# Substitutions in a minibinder against a bacterial histidine kinase

The target is a bacterial signal transduction histidine kinase, or possibly one domain of it.

Target sequence: MDTSGKLDSSASSFKILLAEDNPVNQKVAKRVLNHLGYQADIVNNGVEAIKAIANTAYDLILMDIQMPEMDGLETTKYIRKQESETQLPPIAIVAMTANATDDDQNLCRDAGMNDYISKPIQIEKLKNLLQYYESAKT

Starting minibinder sequence: SGEAERILKRILRLLEEMGKKDKKFRVLAELQKKEREKYFVFFARLAKYYERMEGMPAEEKAEALFRRIMKAKVLRKAYEELLAAQ

Modelled complex:
Amino acid sequence: MDTSGKLDSSASSFKILLAEDNPVNQKVAKRVLNHLGYQADIVNNGVEAIKAIANTAYDLILMDIQMPEMDGLETTKYIRKQESETQLPPIAIVAMTANATDDDQNLCRDAGMNDYISKPIQIEKLKNLLQYYESAKT
Amino acid sequence: SGEAERILKRILRLLEEMGKKDKKFRVLAELQKKEREKYFVFFARLAKYYERMEGMPAEEKAEALFRRIMKAKVLRKAYEELLAAQ
């Protein structure tokens, strides 16, 4: 009867970038996203995330804060600087963190991240978060 | 090349065609070529904005692009410098 349109894996218009260097975490996140009816482009670090953003206007970034080369905090600060200089509304950036201490949350907030989700990713929490940001886009 | 790059090429063609009759759009085309790499987040978002206008007349699309670019203060300043150099 009601088959929630977001559980269909066909062409979702809500574009997601997943920045995560661990291939197991990539597979888990991709599977959860696909189950919820979303697809994501996947990059392995902040440098790749920057290149991906240059080529696609994403609606939301799931950003691991611990990545080699350029970590998620540095990447977020770089994106926010570009947005500020050109008067763009900020893209939704959601931290993925193994530990949500108060210090970690403050660092993410100070870098300009909008939200966080703990790892391992729980389907219901990711679902609620994506529904919130997708509705705010409209 | 990525999705934004394909769309930005279409934007450039629109601006160059409109620029044959209106200097405003010729200068805007030059601005895109000059500033695309430096402000790549903005231009990727501009490409997405343009897609929402695909059904609009060419003149309306070009005017909407102009207004959107002029809201970015650093790009407006760069536009004014290019215009003055004409």

Every structure and binding effect described here is a computational prediction, not a measurement.

## The binder's loops and outer contacts

Q: The starting design is the first template. Its loop residue Met56 has no stable contact with the target, so what does Met56Lys do?

A: The predicted effect is neutral, and the template stays. Lysine makes no lasting contact either, probably because this loop lies too far from the target.

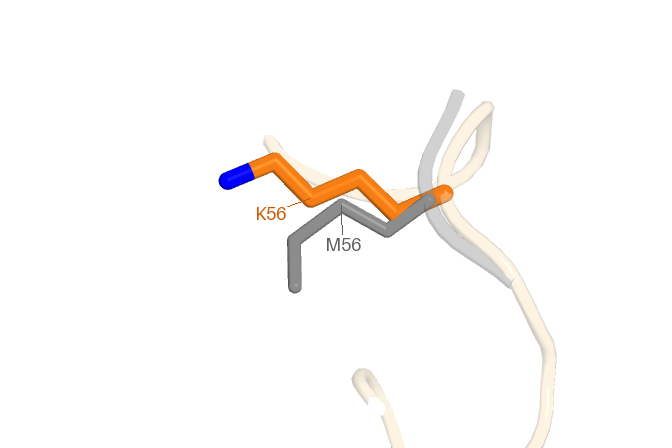
Met56Lys, with the old side chain gray and the new one orange; target residues, blue in other close-ups, are too distant to appear. Only one of the repeated predictions is pictured each time, with dashes for its possible hydrogen bonds; the text goes by what most predictions agree on, which may be fewer bonds.

Q: Leu75, in the binder's fifth helix, also lacks a lasting contact. How does Leu75Phe fare?

A: Predicted affinity is higher, and this mutant becomes the template. Phe75 rests against target Thr86, suggesting that the larger ring spans a gap leucine cannot. Elsewhere, binder Tyr39 gains contact with target Glu85, while binder Lys73 loses its packing and backbone hydrogen bond with target Gln87.

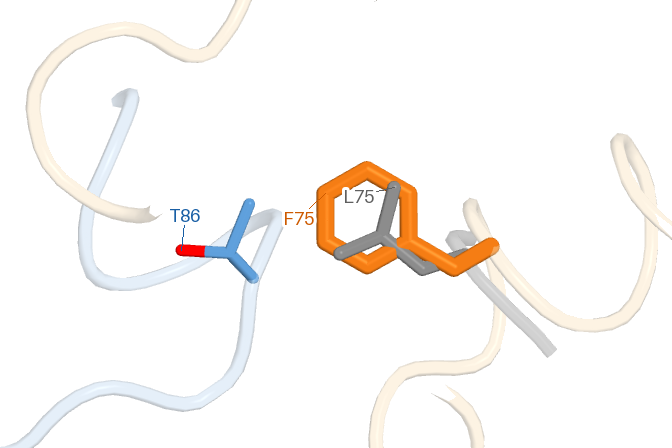
Leu75Phe beside target Thr86.

Q: Binder Ala4 lies against target Asn55, their backbones hydrogen-bonded, and binder Lys73 now only grazes target Gln87. What comes of Ala4Lys/Lys73Glu?

A: The predicted effect is strongly negative, and the mutant cannot be placed reliably on the target. Lysine may disturb the backbone pairing, or the charge reversal at 73 may be unfavorable; the two cannot be separated here.

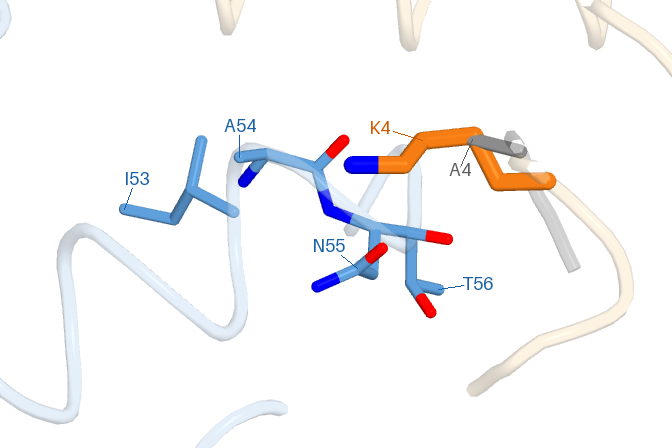
Ala4Lys, overlaid on the earlier pose, near target Ala54, Asn55 and Thr56.

Q: Binder Gly2, in the opening loop, brushes target Asn55. What happens with Gly2Tyr?

A: Predicted affinity is about the same, so glycine stays. Tyrosine does lie against target Asn55, but covering this polar residue appears to add little.

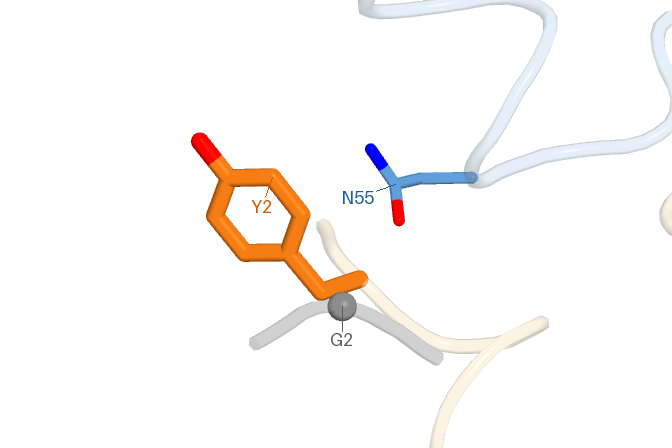
Gly2Tyr beside target Asn55.

## Around target Ala54, Gln82 and Thr86

Q: Binder Glu3 grazes target Asn55. Phe40, in the binder's third helix, contacts target Ile50, Ala54, Tyr78 and Gln82, with a backbone hydrogen bond to the last. What does Glu3Asp/Phe40Ala do?

A: The predicted effect is positive, and both substitutions enter the template. Asp3 lightly touches target Asn55 and Thr56, Ala40 keeps only target Ala54, and binder Arg45 gains contact with target Ala57. These contacts do not readily explain the gain. Removing the ring may let the helix settle better, but neither substitution can be credited alone.

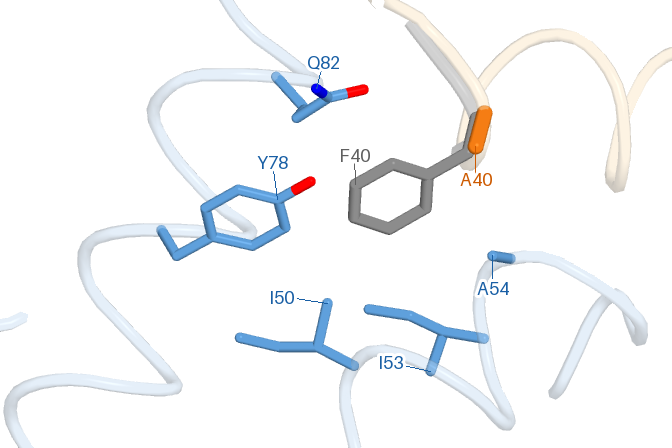
Phe40Ala among target Ile50, Ala54, Tyr78 and Gln82.

Q: With binder Ala40 touching only target Ala54, what is the effect of Ala40Gln?

A: The mutant has lower predicted affinity and is dropped. Glutamine keeps that contact and even restores the backbone hydrogen bond to target Gln82. A small side chain may suit this spot better, perhaps because a long polar one is costly to confine.

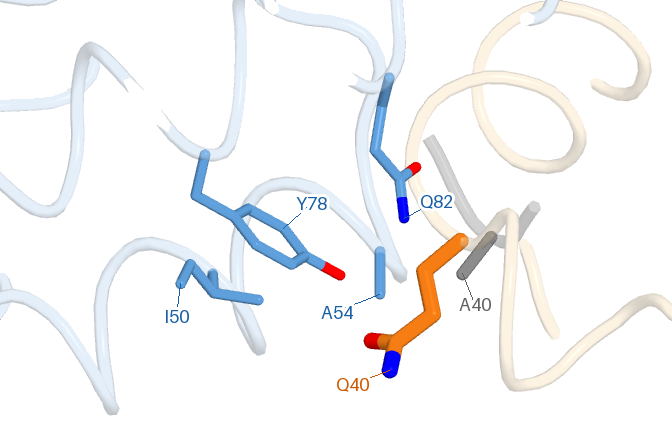
Ala40Gln among target Ile50, Ala54, Tyr78 and Gln82.

Q: Ala72, in a binder loop, nestles against target Thr86 and Gln87. How does Ala72Asn compare?

A: Predicted affinity is much lower. Asn72 still meets target Thr86 but loses Gln87, which suggests that a larger, polar amide fits poorly where a methyl group sits comfortably.

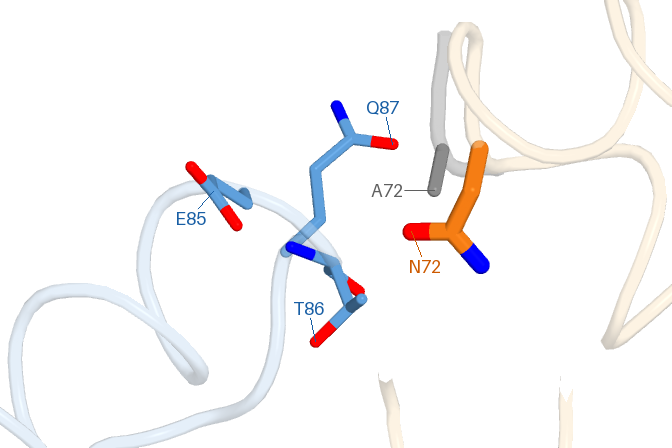
Ala72Asn beside target Glu85, Thr86 and Gln87.

Q: Binder Val41, in the third helix, touches target Ile53 and Gln82, and its backbone hydrogen-bonds to the latter. What does Val41His change?

A: The predicted effect is neutral, leaving valine in the template. Histidine keeps contact with target Ile53 and hydrogen-bonds to its backbone, but gives up target Gln82. The gain and loss may cancel.

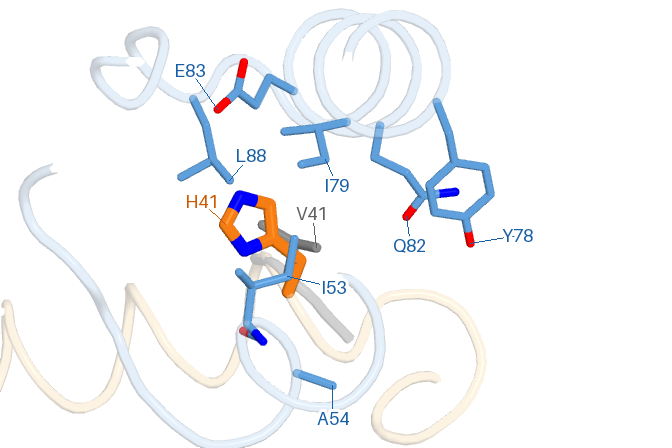
Val41His among target Ile53, Ile79, Gln82, Glu83 and Leu88.

Q: Binder Phe75 leans on target Thr86. What follows from the reversal, Phe75Leu?

A: Predicted affinity is lower, so phenylalanine stays. Leucine again makes no stable contact, and binder Ala72 loses target Gln87, although binder Lys73 regains its backbone hydrogen bond there. This supports the idea that the ring's reach matters.

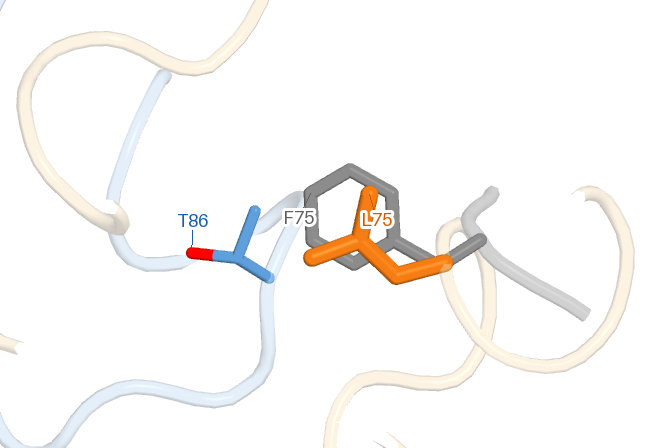
Phe75Leu beside target Thr86.

Q: Binder Val41 still sits against target Ile53 and Gln82. How does Val41Tyr fare?

A: Its predicted effect is positive, and the mutant becomes the template. Tyr41 contacts target Ile53, Ile79, Glu83 and Leu88, and hydrogen-bonds to Glu83. The ring probably fills a hydrophobic patch while its hydroxyl reaches the carboxylate, a combination neither valine nor histidine achieves. That apparently outweighs losing the backbone hydrogen bonds from binder positions 38 and 41 to target Gln82, and binder Arg45's contact with target Ala57.

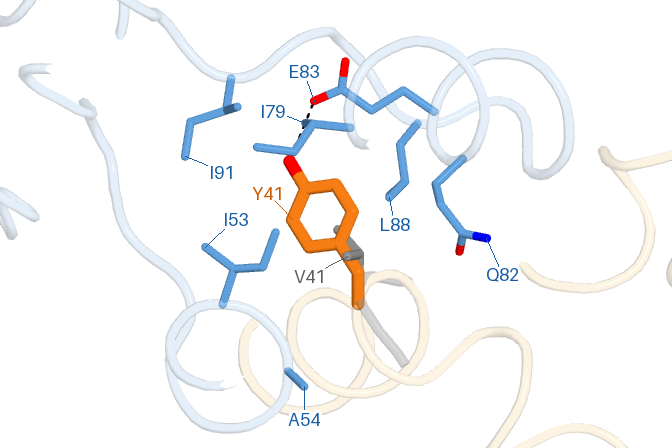
Val41Tyr among target Ile53, Ile79, Gln82, Glu83 and Leu88.

## The target loop from Thr86 to Pro89

Q: Binder Arg45 forms a salt bridge with target Glu83, lies against target Leu88 and hydrogen-bonds to the backbone of target Pro89. Binder Lys48 touches target Ala57. What does Arg45Leu/Lys48Arg do?

A: Predicted affinity is far lower, and neither substitution is kept. Leu45 touches target Ala57 and Leu88 but cannot make arginine's polar bonds. Arg48 adds a hydrogen bond to the backbone of target Ala57 and a salt bridge to target Asp59, near the like charge of target Lys137. Binder Tyr41 loses target Ile79, and binder Arg68 loses its hydrogen bond to target Gln87. Removing Arg45 is a plausible cause, though it is not tested alone.

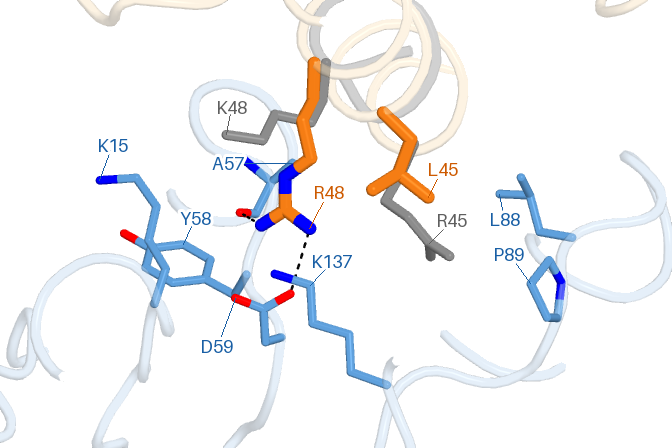
Arg45Leu/Lys48Arg near target Ala57, Asp59, Leu88, Pro89 and Lys137.

Q: Phe42, in the binder's third helix, covers target Thr86 and Leu88. What about Phe42Thr?

A: The predicted effect is strongly negative, with no dependable model of the complex. Small, polar threonine probably cannot replace the ring's broad hydrophobic surface.

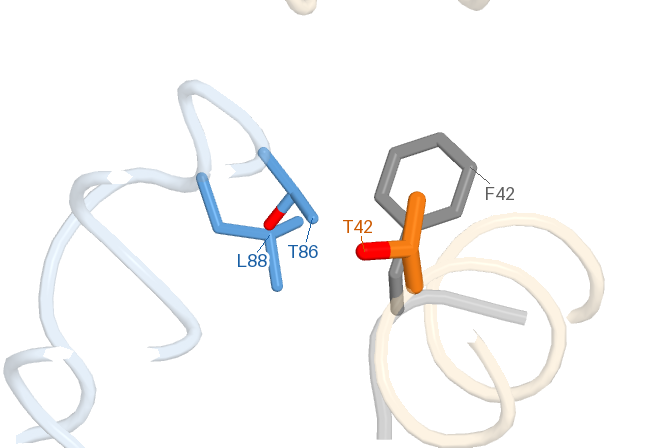
Phe42Thr, overlaid on the earlier pose, beside target Thr86 and Leu88.

Q: Binder Ala4 pairs with target Asn55, and binder Phe42 meets target Thr86 and Leu88. What happens with Ala4Leu/Phe42Ile?

A: Predicted affinity is much lower, and again no reliable arrangement emerges. Both new residues are hydrophobic, so shape may be the problem: leucine could crowd the backbone pairing, or branched isoleucine could be a poor replacement for a flat ring.

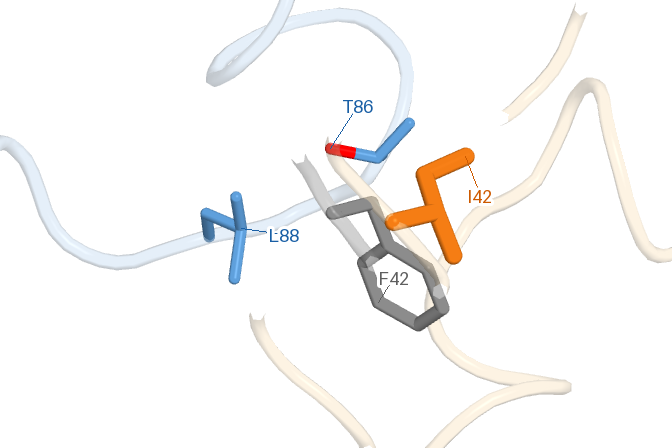
Phe42Ile, overlaid on the earlier pose, beside target Thr86 and Leu88.

Q: From the binder's fourth helix, Arg68 hydrogen-bonds to the backbone of target Gln87. What is the effect of Arg68Ala?

A: The mutant's predicted affinity is far lower. Ala68 has no lasting contact, and binder Arg45 also loses its bonds to target Glu83 and Pro89. The long side chain at 68 may hold the target loop in a position that supports those interactions.

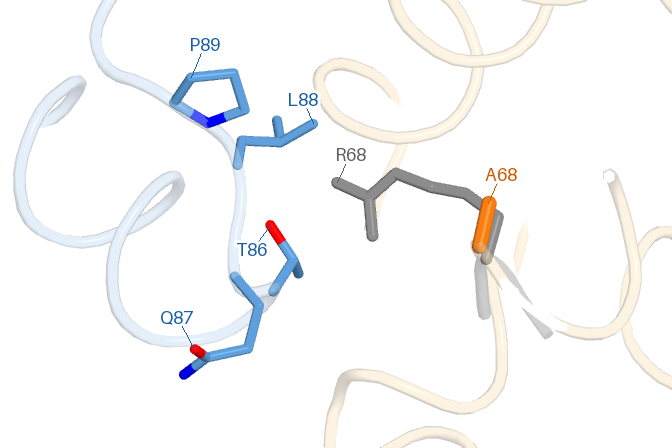
Arg68Ala near target Thr86, Gln87, Leu88 and Pro89.

Q: Binder Ala72 contacts target Thr86 and Gln87. How does Ala72Ser fare?

A: The predicted effect is negative, and alanine stays. Serine retains only target Thr86. Binder Arg68 loses its hydrogen bond to target Gln87, while the backbone of binder Lys73 gains one. As with asparagine, added size or polarity seems to upset a close fit, though less severely.

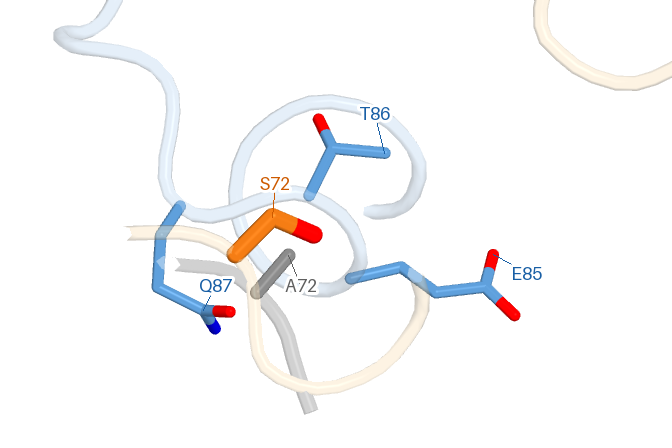
Ala72Ser beside target Glu85, Thr86 and Gln87.

## Polar contacts at target Asp59 and Gln87

Q: Gln32, in the binder's second helix, has no stable target contact, and binder Lys48 touches target Ala57. What comes of Gln32Leu/Lys48Arg?

A: Predicted affinity is higher, and both substitutions join the template. Leu32 makes no lasting contact either. Arg48 keeps target Ala57 and forms a salt bridge with target Asp59, despite the nearby positive charge of target Lys137. The bridge is a likely contributor, but leucine could also help by stabilizing the binder's helix.

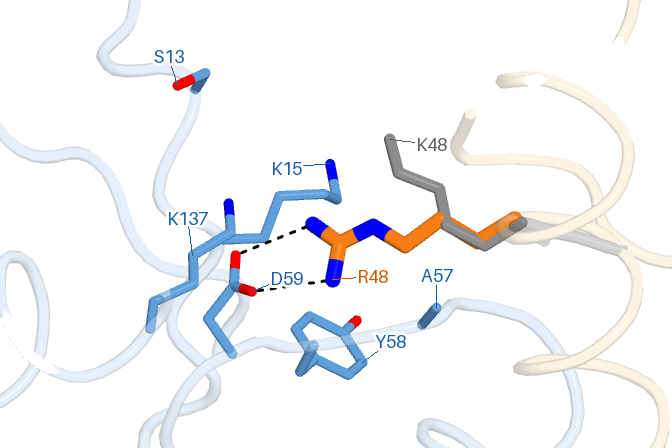
Lys48Arg near target Ala57, Asp59 and Lys137.

Q: Binder Arg68 still bonds to the backbone of target Gln87. What does Arg68Asn do?

A: It has a negative predicted effect and is not kept. Asn68 makes no stable contact, and binder Ala72 slips away from target Gln87. Asparagine can donate hydrogen bonds but, like alanine, is probably too short to reach.

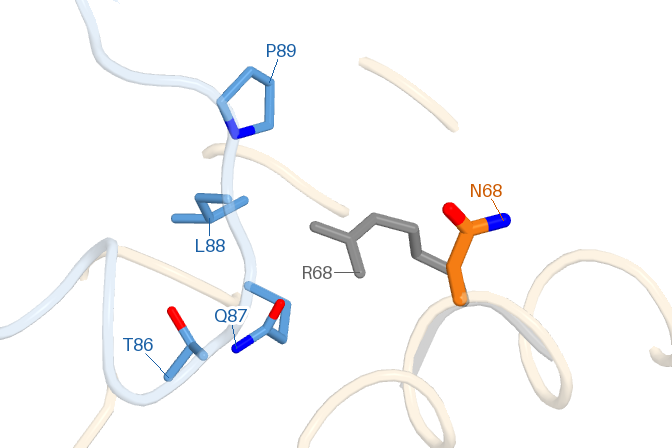
Arg68Asn near target Thr86, Gln87, Leu88 and Pro89.

Q: Binder Ala40 touches target Ala54, while binder Arg48 contacts target Ala57 and pairs with target Asp59. How does Ala40Gln/Arg48Gln compare?

A: Predicted affinity is much lower, so the template stands. The glutamines keep the contacts with target Ala54 and Ala57, but the salt bridge disappears. So do the polar bonds from binder Arg45 and Arg68 to the target. Ala40Gln is unfavorable alone in an earlier template, and losing the charge at 48 probably adds to the cost.

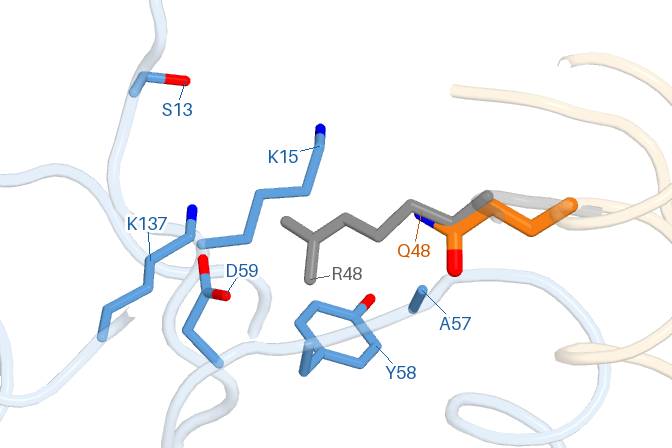
Arg48Gln near target Ala57, Asp59 and Lys137.

## The interface as a whole

The best design carries Glu3Asp/Gln32Leu/Phe40Ala/Val41Tyr/Lys48Arg/Leu75Phe. Its predicted affinity is far higher than the starting design's, and its interface is modelled with confidence.

Final sequence: SGDAERILKRILRLLEEMGKKDKKFRVLAELLKKEREKYAYFFARLARYYERMEGMPAEEKAEALFRRIMKAKVFRKAYEELLAAQ

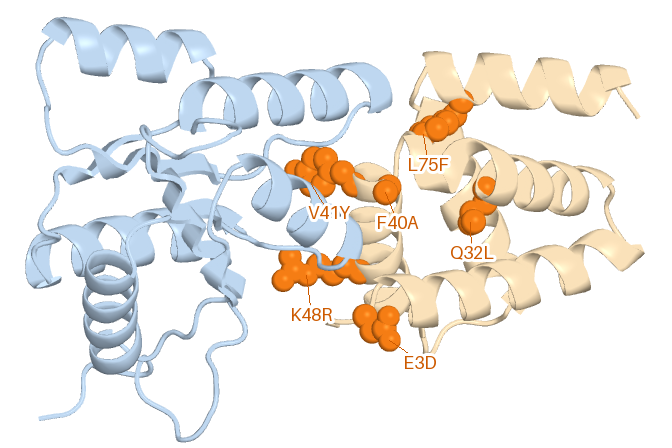
The final complex, with the target pale blue, the binder pale orange and the side chains that differ from the start as orange spheres.

The predictions favor aromatic side chains at three binder positions. Tyr41 lies among target Ile53, Ile79 and Leu88 and hydrogen-bonds to target Glu83, Phe42 covers target Thr86 and Leu88, and Phe75 reaches target Thr86.

Around these rings they favor long, positively charged hydrogen-bond donors: binder Arg45 for target Glu83 and the Pro89 backbone, binder Arg48 for target Asp59, and binder Arg68 for the backbone of target Gln87. Of these, only Arg68 is tested alone.

Where the chains come close, the predictions favor alanine: binder position 40 against target Ala54, position 72 against target Thr86 and Gln87, and, on the evidence of double mutants only, position 4 against target Asn55.

They argue against putting larger or polar residues at those alanine sites, shrinking the aromatic residues, or replacing the arginines with shorter, neutral side chains. Extra contact alone, as with tyrosine at binder position 2, need not raise predicted affinity.